A binder for this site on a DUF6497 family protein from unclassified Roseovarius has to solve a problem of mixed chemistry. The surface interleaves aromatic rings with arginines and glutamates, so covering its greasy patches means approaching charges that are costly to strip of water.

The target sequence is: MTCRAAYLRALLAACLLSDPVSSAMAAEEAPIALPSGLEAHLQETISDQPGSGLVYRFRFVAPAFTGQEDFEAQTADLEHLCNDYALPRIPKLGPKPDRIVISLADQSSEFGRFDPDVMQIFETFSLQSGTCILELF

The starting binder, an 88-residue minibinder, is: QLAALIKELLQEYLEELEEEIEEALEEAEEEEDDGGIEFSQQDFEDRMRSFMKEVNKLGPSKKEKIKAKFLFNIYFQKKMKKLLKKKQ

Modelled complex:
Amino acid sequence: MTCRAAYLRALLAACLLSDPVSSAMAAEEAPIALPSGLEAHLQETISDQPGSGLVYRFRFVAPAFTGQEDFEAQTADLEHLCNDYALPRIPKLGPKPDRIVISLADQSSEFGRFDPDVMQIFETFSLQSGTCILELF
Amino acid sequence: QLAALIKELLQEYLEELEEEIEEALEEAEEEEDDGGIEFSQQDFEDRMRSFMKEVNKLGPSKKEKIKAKFLFNIYFQKKMKKLLKKKQ
């Protein structure tokens, strides 16, 4: 009778002692919660100078992205990625760019080639007073 | 009413773009260039600017410009996917 109660208490104590912070989040793929509810991660960052000045391209993957989302939600997602993810990382990349390009895709893809199996959108931002401003042309 | 005009302009633009891409694919095959069409993000941005130049002639609001850009993004991707799968 008493052994069962002691055993249960010992199991609870062991669970508390085994709570090391070994929950390993892969740092390179830390998830980013977007305003739309999508979850994205960075695939890569590219520094590029396409004749119109310095551009940093932040390429993101959100596996649940379909391209069928409301355009206001997509705009908010890309603005969030630019303002809250890309801007703080600019000092570590190098000089201030003329533009930031944010892309969001449903899977990883090679830069510079069109892949018909990948759904992807892009938006270009200018930097004004430490804020990303969507280019409307 | 203006949203409908922007959508019609997008369809016409994409049809013209489809003809250009089909011609480029035929030329690549004749030159035995098996790489198909390389399409950079700069090429996409240039075509977006060209489309938005036409949209701007309609006097769109800021919200209508944003919507037009996103429609271009989505329908361009769908059109390219369709064209490249036909090549196979």
């Amino acid at each position: 009778m008493t052994c069962r109660a002691a055993y249960l208490r010992a199991l609870l104590a062991a669970c508390l002692l085994s709570d090391p912070v070994s929950s390993a989040m892969a740092a390179e793929e830390a998830p980013i919660a977007l305003p739309s509810g999508l979850e994205a991660h960075l695939q890569e960052t590219i520094s590029d100078q396409p004749g119109s000045g310095l551009v940093y391209r932040f390429r993101f993957v959100a596996p649940a992205f379909t391209g069928q989302e409301d355009f206001e939600a997509q705009t908010a997602d890309l603005e969030h990625l630019c303002n809250d993810y890309a801007l703080p990382r600019i000092p570590k990349l190098g000089p201030k760019p003329d533009r930031i390009v944010i892309s969001l895709a449903d899977q990883s893809s090679e830069f510079g080639r069109f892949d018909p199996d990948v759904m992807q959108i892009f938006e270009t931002f200018s930097l004004q007073s430490g804020t990303c401003i969507l280019e409307l042309f | 009413q203006l949203a409908a005009l922007i959508k019609e302009l997008l369809q016409e633009y994409l049809e013209e773009l489809e003809e250009e891409i089909e011609e480029a694919l035929e030329e690549a095959e004749e030159e035995e260039d098996d790489g198909g069409i390389e399409f950079s993000q700069q090429d996409f941005e240039d075509r977006m600017r060209s489309f938005m130049k036409e949209v701007n002639k309609l006097g769109p609001s800021k919200k209508e410009k944003i919507k037009a850009k996103f429609l271009f993004n989505i329908y361009f991707q769908k059109k390219m996917k369709k064209l490249l799968k036909k090549k196979q």

None of these binders has been made or tested; all structures and outcomes are computed.

At the start, the binder's second helix faces target R57, R99, F122 and F137, while its third runs from target L136 past F71 to F114. Each variant is built on the baseline, the best design so far, and compared with it.

The first variant changes I to L at positions 66 and 74, F to L at 70, and K to I at 85. The model suggests lower affinity. Binder I66 and F70 originally lie against target F71, and binder K85 pairs with target D117. The variant has no reliable pose, so we cannot see which change matters.

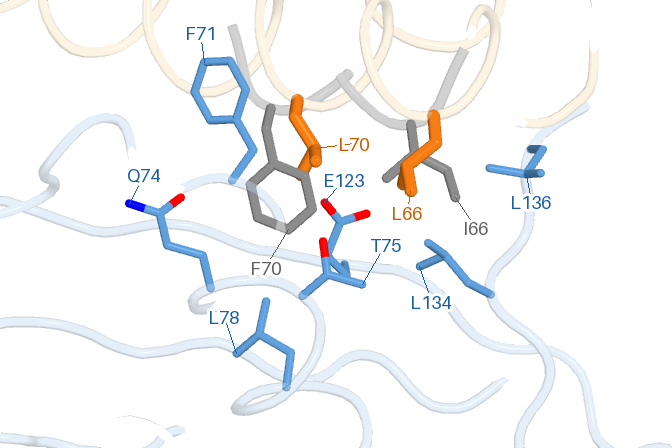
F to L at 70 and I to L at 66 near target F71 and L136, with old side chains gray, new ones orange and target residues blue. The close-ups each come from a single predicted structure, whose polar contacts are dashed; some don't hold up in repeat predictions, and the text doesn't count them.

Next come E to V at position 45, M to K at 80, and K to Y at 85. The predicted grip loosens. Binder E45's salt bridges to target R57 and R99 are impossible for valine, and lysine brings charge where methionine covered target F114. Either could hurt, but the pose is too uncertain to tell.

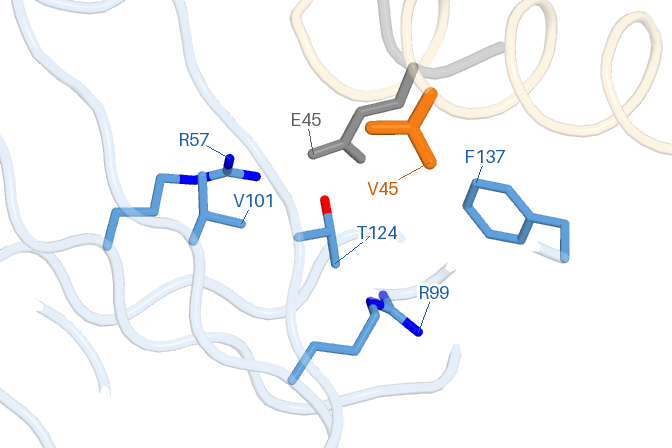
E to V at 45 near target R57, R99 and T124.

Consider E to R at position 45, M to L at 52, F to I at 70, and L to A at 84. The computed verdict is roughly neutral, and the baseline stays. Binder R45 sits near the like charge of target R57, I70 covers less than phenylalanine did, and A84 hardly reaches target P116, while L52 stays on target F137. The pose shifts, however, and new backbone hydrogen bonds to target G112 and F114 may compensate.

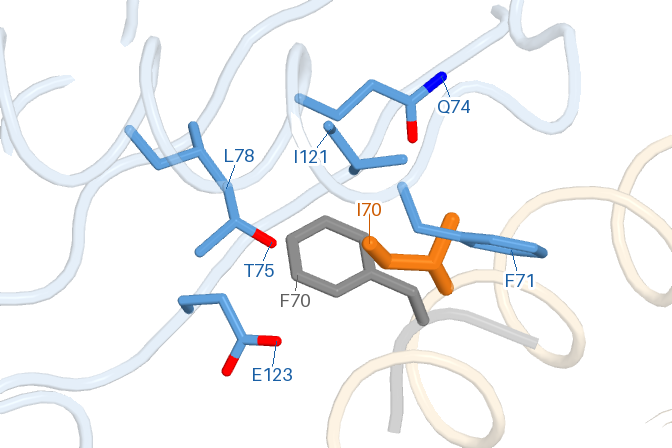
F to I at 70 near target F71, Q74 and T75.

With F to T at position 39, Q to Y at 41, I to F at 66, and K to Y at 78, the binder is expected to underperform the baseline. Binder Q41 had hydrogen-bonded to target R57, and I66 had nestled among target F71, L134 and L136. Rings may crowd these places, though no dependable pose confirms it.

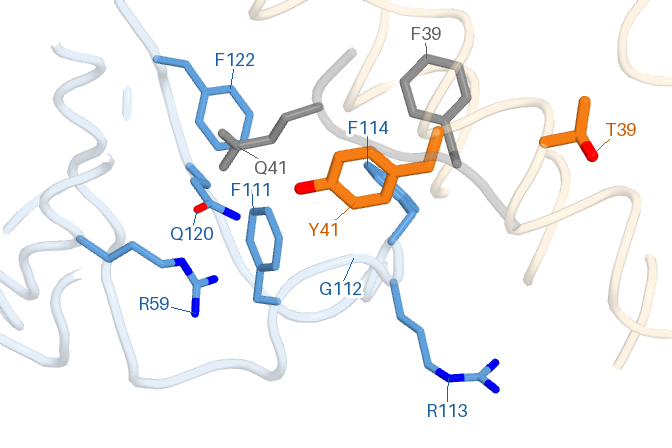
Q to Y at 41 and F to T at 39, overlaid on the earlier pose near target F111, G112 and F122.

With F to W at position 39 and Q to E at 41, the target is predicted to be engaged better. Where phenylalanine only grazed the target, binder W39 lies against target F114 and F122 and forms a backbone hydrogen bond with G112. Binder E41 replaces a neutral hydrogen bond with salt bridges to target R57 and R59. Both changes plausibly help, and both enter the baseline.

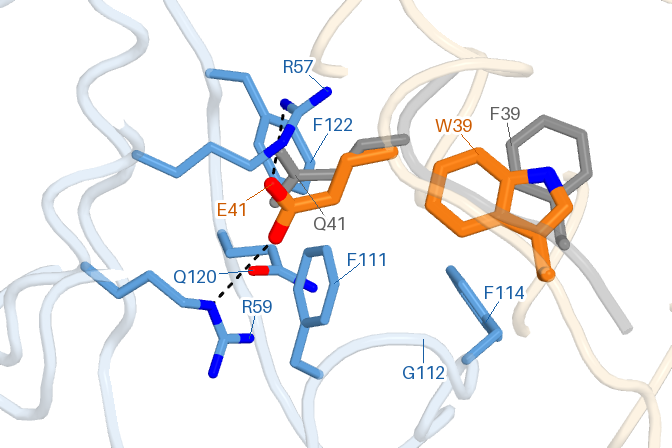
Q to E at 41 and F to W at 39 near target R57, R59, F114 and F122.

The variant with G to F at position 36, E to F at 45, and K to N at 65 binds less strongly in the model. Binder F45 trades both salt bridges for contact with target E123, T124 and F137. Binder F36 gains almost nothing, and N65 only brushes target L136, on which lysine rested. The new packing apparently fails to repay the losses.

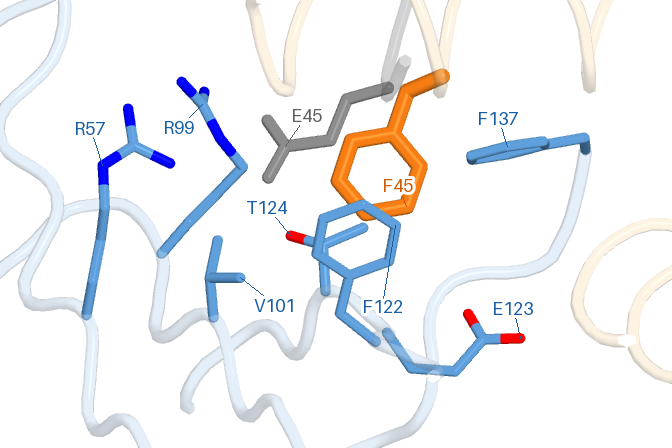
E to F at 45 near target R57, R99 and F137.

Now take W to H at position 39, E to M at 45, R to T at 49, and F to K at 70. Predicted affinity falls. Binder K70 gains a salt bridge to target E123, but H39 loses tryptophan's packing and backbone bond, M45 gives up the arginines for target F122, and T49 retreats from target F137. A new ion pair need not rescue an interface weakened elsewhere.

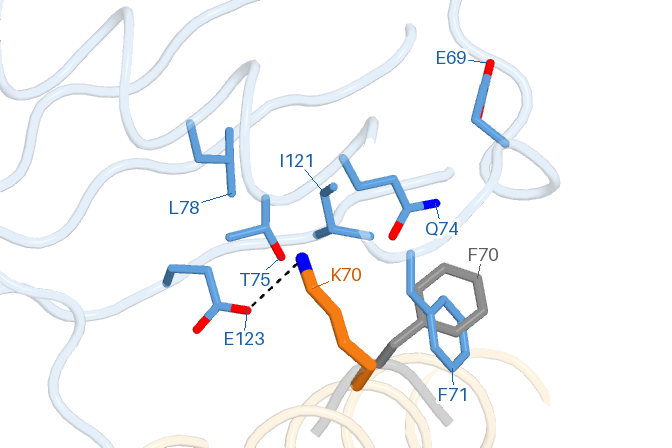
F to K at 70 near target F71 and E123.

The binder is next altered by I to E at position 66, F to Y at 70, I to L at 74, and L to P at 84. Its modelled hold weakens. Binder Y70 finds the backbone of target E69, but E66 leaves target F71, as do binder K63 and K67. Binder P84 abandons target F114 and P116, and proline, lacking an amide hydrogen, may also disturb the helix.

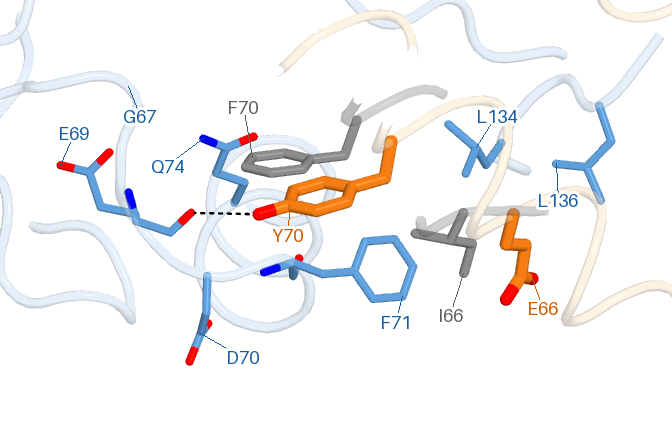
F to Y at 70 and I to E at 66 near target E69, F71 and L136.

For G to Q at position 36, F to L at 44, and K to L at 81, the prediction is a loss. Binder L44 still meets target F122, and Q36 adds little. Binder K81 had lain along target F114, P116 and M119 and hydrogen-bonded to the V118 backbone; leucine keeps only P116. Lysine's long chain and polar tip may both be useful here.

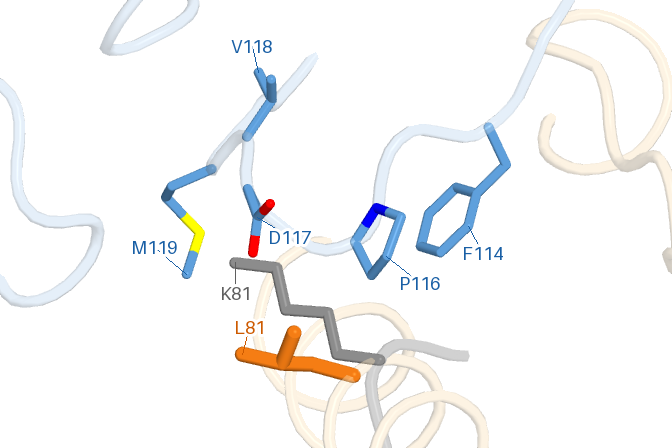
K to L at 81 near target F114, P116 and V118.

Carrying E to R at position 41 and K to A at 65, the binder should trail the baseline, according to the model. Binder R41 retains the packing on target F111 and F122 but faces R57 and R59 with like charge. Repulsion is a likely cause, although binder A65 also loses target L136.

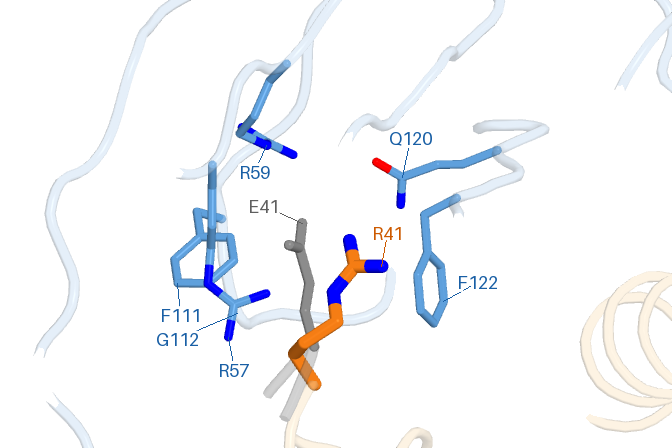
E to R at 41 near target R57 and R59.

With N to F at position 56, K to V at 65, and K to M at 67, computed engagement is worse. Binder F56 exchanges a hydrogen bond to the target F137 backbone for packing on L136 and F137, while V65 and M67 keep their partners. Farther away, salt bridges to target R57 and R99 are lost, so the cost may be indirect.

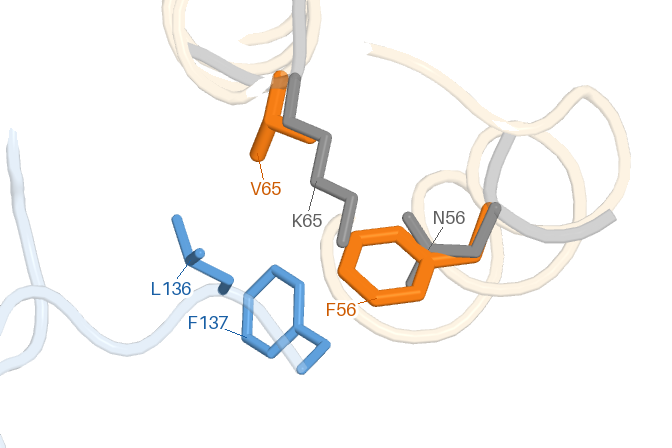
N to F at 56 and K to V at 65 near target L136 and F137.

The variant with W to Y at position 39, Q to E at 42, and E to Y at 45 is predicted to bind more strongly. Binder E42 turns hydrogen bonds with target R57 and R99 into salt bridges. Binder Y45 gives up its own bridges to spread over target R99, T124, E135 and F137, hydrogen-bonding to E135. Binder Y39 packs less but keeps the backbone bond. Unlike the earlier phenylalanine at 45, this ring arrives with a neighbour that takes over the charge pairing, which may explain the difference. All three mutations are carried forward.

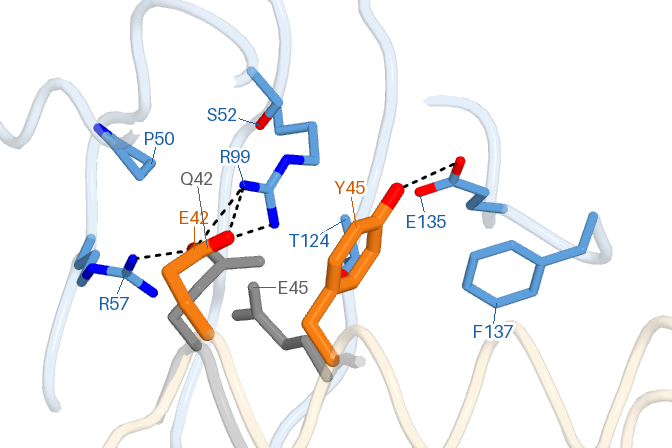
E to Y at 45 and Q to E at 42 near target R57, R99, E135 and F137.

Next are E to K at position 15, G to T at 36, and K to A at 67. The model suggests reduced affinity. Binder T36 gains a hydrogen bond to target R113, A67 still touches target F71, and position 15 lies outside the interface. Binder N56 loses its bond to the target L136 backbone, but the contacts offer no clear explanation.

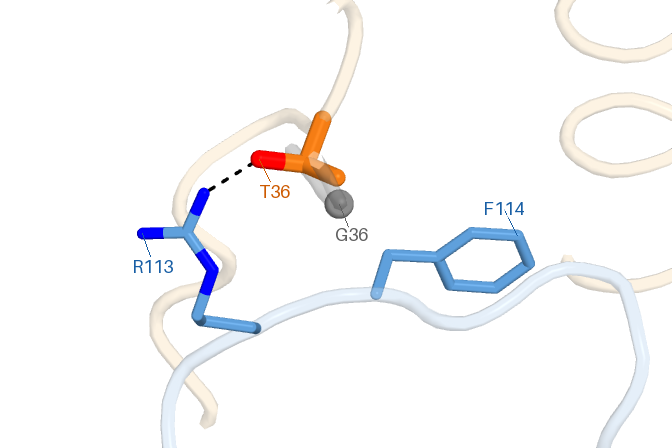
G to T at 36 near target R113 and F114.

Now we change E to P at position 38, K to A at 67, and Y to E at 75. The predicted grip is far looser. Binder E38 only skimmed target G112 and R113, K67 rested on target F71, and Y75 had no lasting contact. Proline might distort the binder's loop, but without a credible pose this is conjecture.

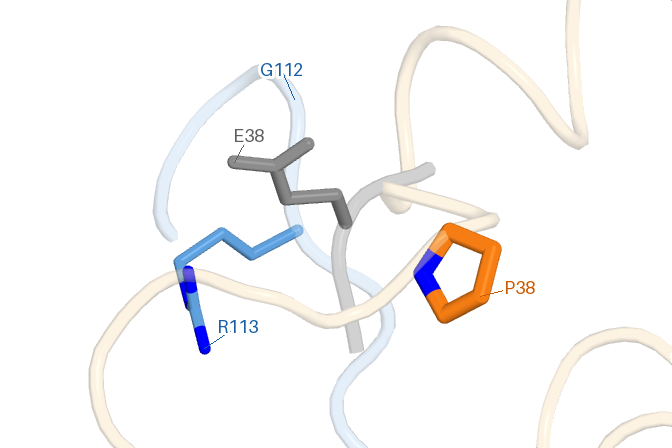
E to P at 38, overlaid on the earlier pose near target G112 and R113.

For L to I at position 9 and K to M at 69, the computed verdict is a large loss. Position 9 is away from the target. Binder K69 had a salt bridge to target E123 and a hydrogen bond to the E135 backbone; methionine makes neither, settling on L136 and F137. Losing the amine is the likeliest cause, though a folding effect from position 9 is not excluded.

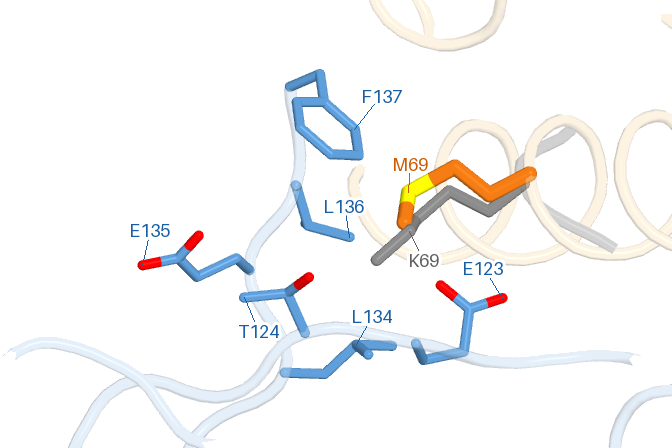
K to M at 69 near target E123, E135 and L136.

With I to M at position 37, M to L at 52, and K to Q at 65, the binder is expected to fall far below the baseline. No trustworthy pose emerges. Binder I37 had paired backbones with target F114, M52 had covered target F137, and K65 target L136. Leucine at 52 appeared in a neutral variant earlier, which tentatively points to the other mutations.

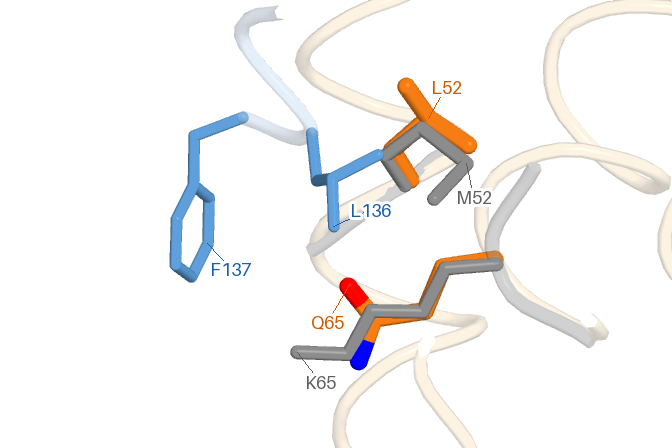
M to L at 52 and K to Q at 65 near target L136 and F137.

With Q to N at position 1, A to Q at 28, G to T at 36, and M to E at 48, modelled engagement improves. Where glycine scarcely met the target, binder T36 hydrogen-bonds to target R113 and rests against F114 and D115. Binder E48 stays on target F137 despite the like charge of nearby E123; N1 and Q28 make little or no contact. Threonine looks helpful, but it also appeared in a losing variant, so credit remains shared. All four join the baseline.

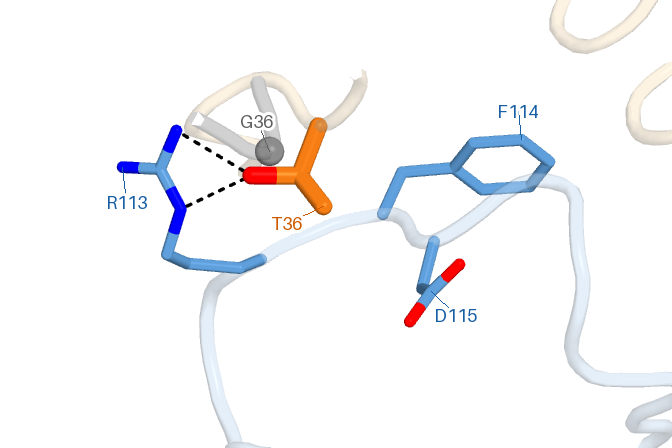
G to T at 36 near target R113, F114 and D115.

The variant with A to E at position 4 and I to K at 74 is predicted to bind about as strongly as the baseline, which is retained. Position 4 makes no steady contact, and binder K74 loses only isoleucine's glancing touches on target G67, M119 and I121. Both positions appear peripheral.

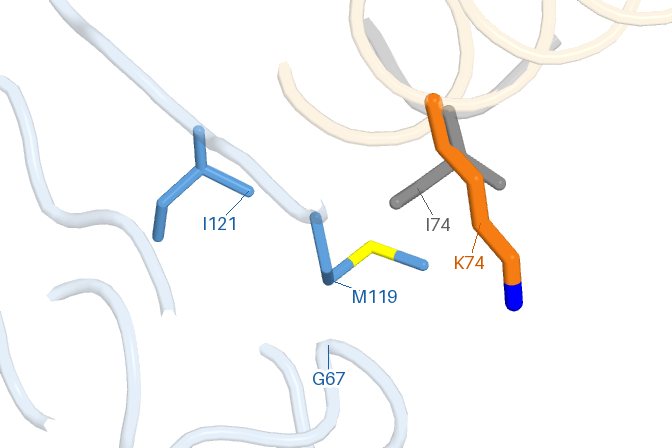
I to K at 74 near target G67, M119 and I121.

The best design overall therefore has N1, Q28, T36, Y39, E41, E42, Y45 and E48. Its interface is confidently modelled, and it is predicted to bind far better than the start.

Its sequence is: NLAALIKELLQEYLEELEEEIEEALEEQEEEEDDGTIEYSEEDFYDRERSFMKEVNKLGPSKKEKIKAKFLFNIYFQKKMKKLLKKKQ

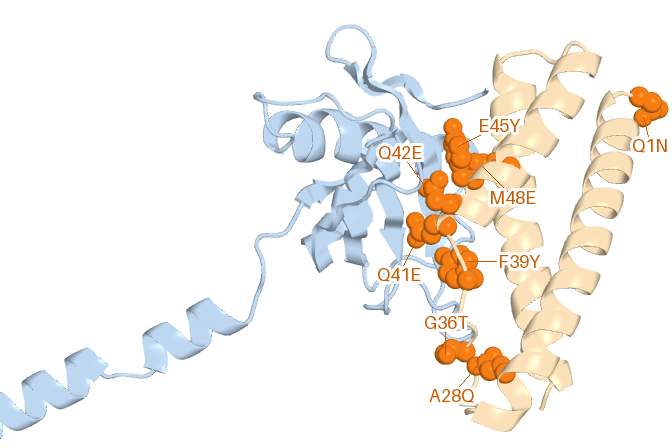
The final complex, with the target pale blue, the binder pale orange and side chains that differ from the start as orange spheres.

What does this target want? Since the mutations came in groups, each preference is an inference. The predictions favor acids at binder positions 41 and 42, facing target R57 and R99, together with tyrosine at 45 reaching toward target F137. They favor a loop that hydrogen-bonds along target G112 to F114, with threonine at 36, isoleucine at 37, and tyrosine or tryptophan at 39.

Elsewhere they favor keeping the binder's original chemistry: lysine at 69 for target E123, hydrophobic side chains at 44, 52, 66 and 70 for target F122, F137, L136 and F71, and long lysines at 65 and 81. They argue against positive charge at 41, a purely greasy side chain at 69, and proline at 38 or 84, and against surrendering the salt bridges at 45 unless a neighbour takes them over.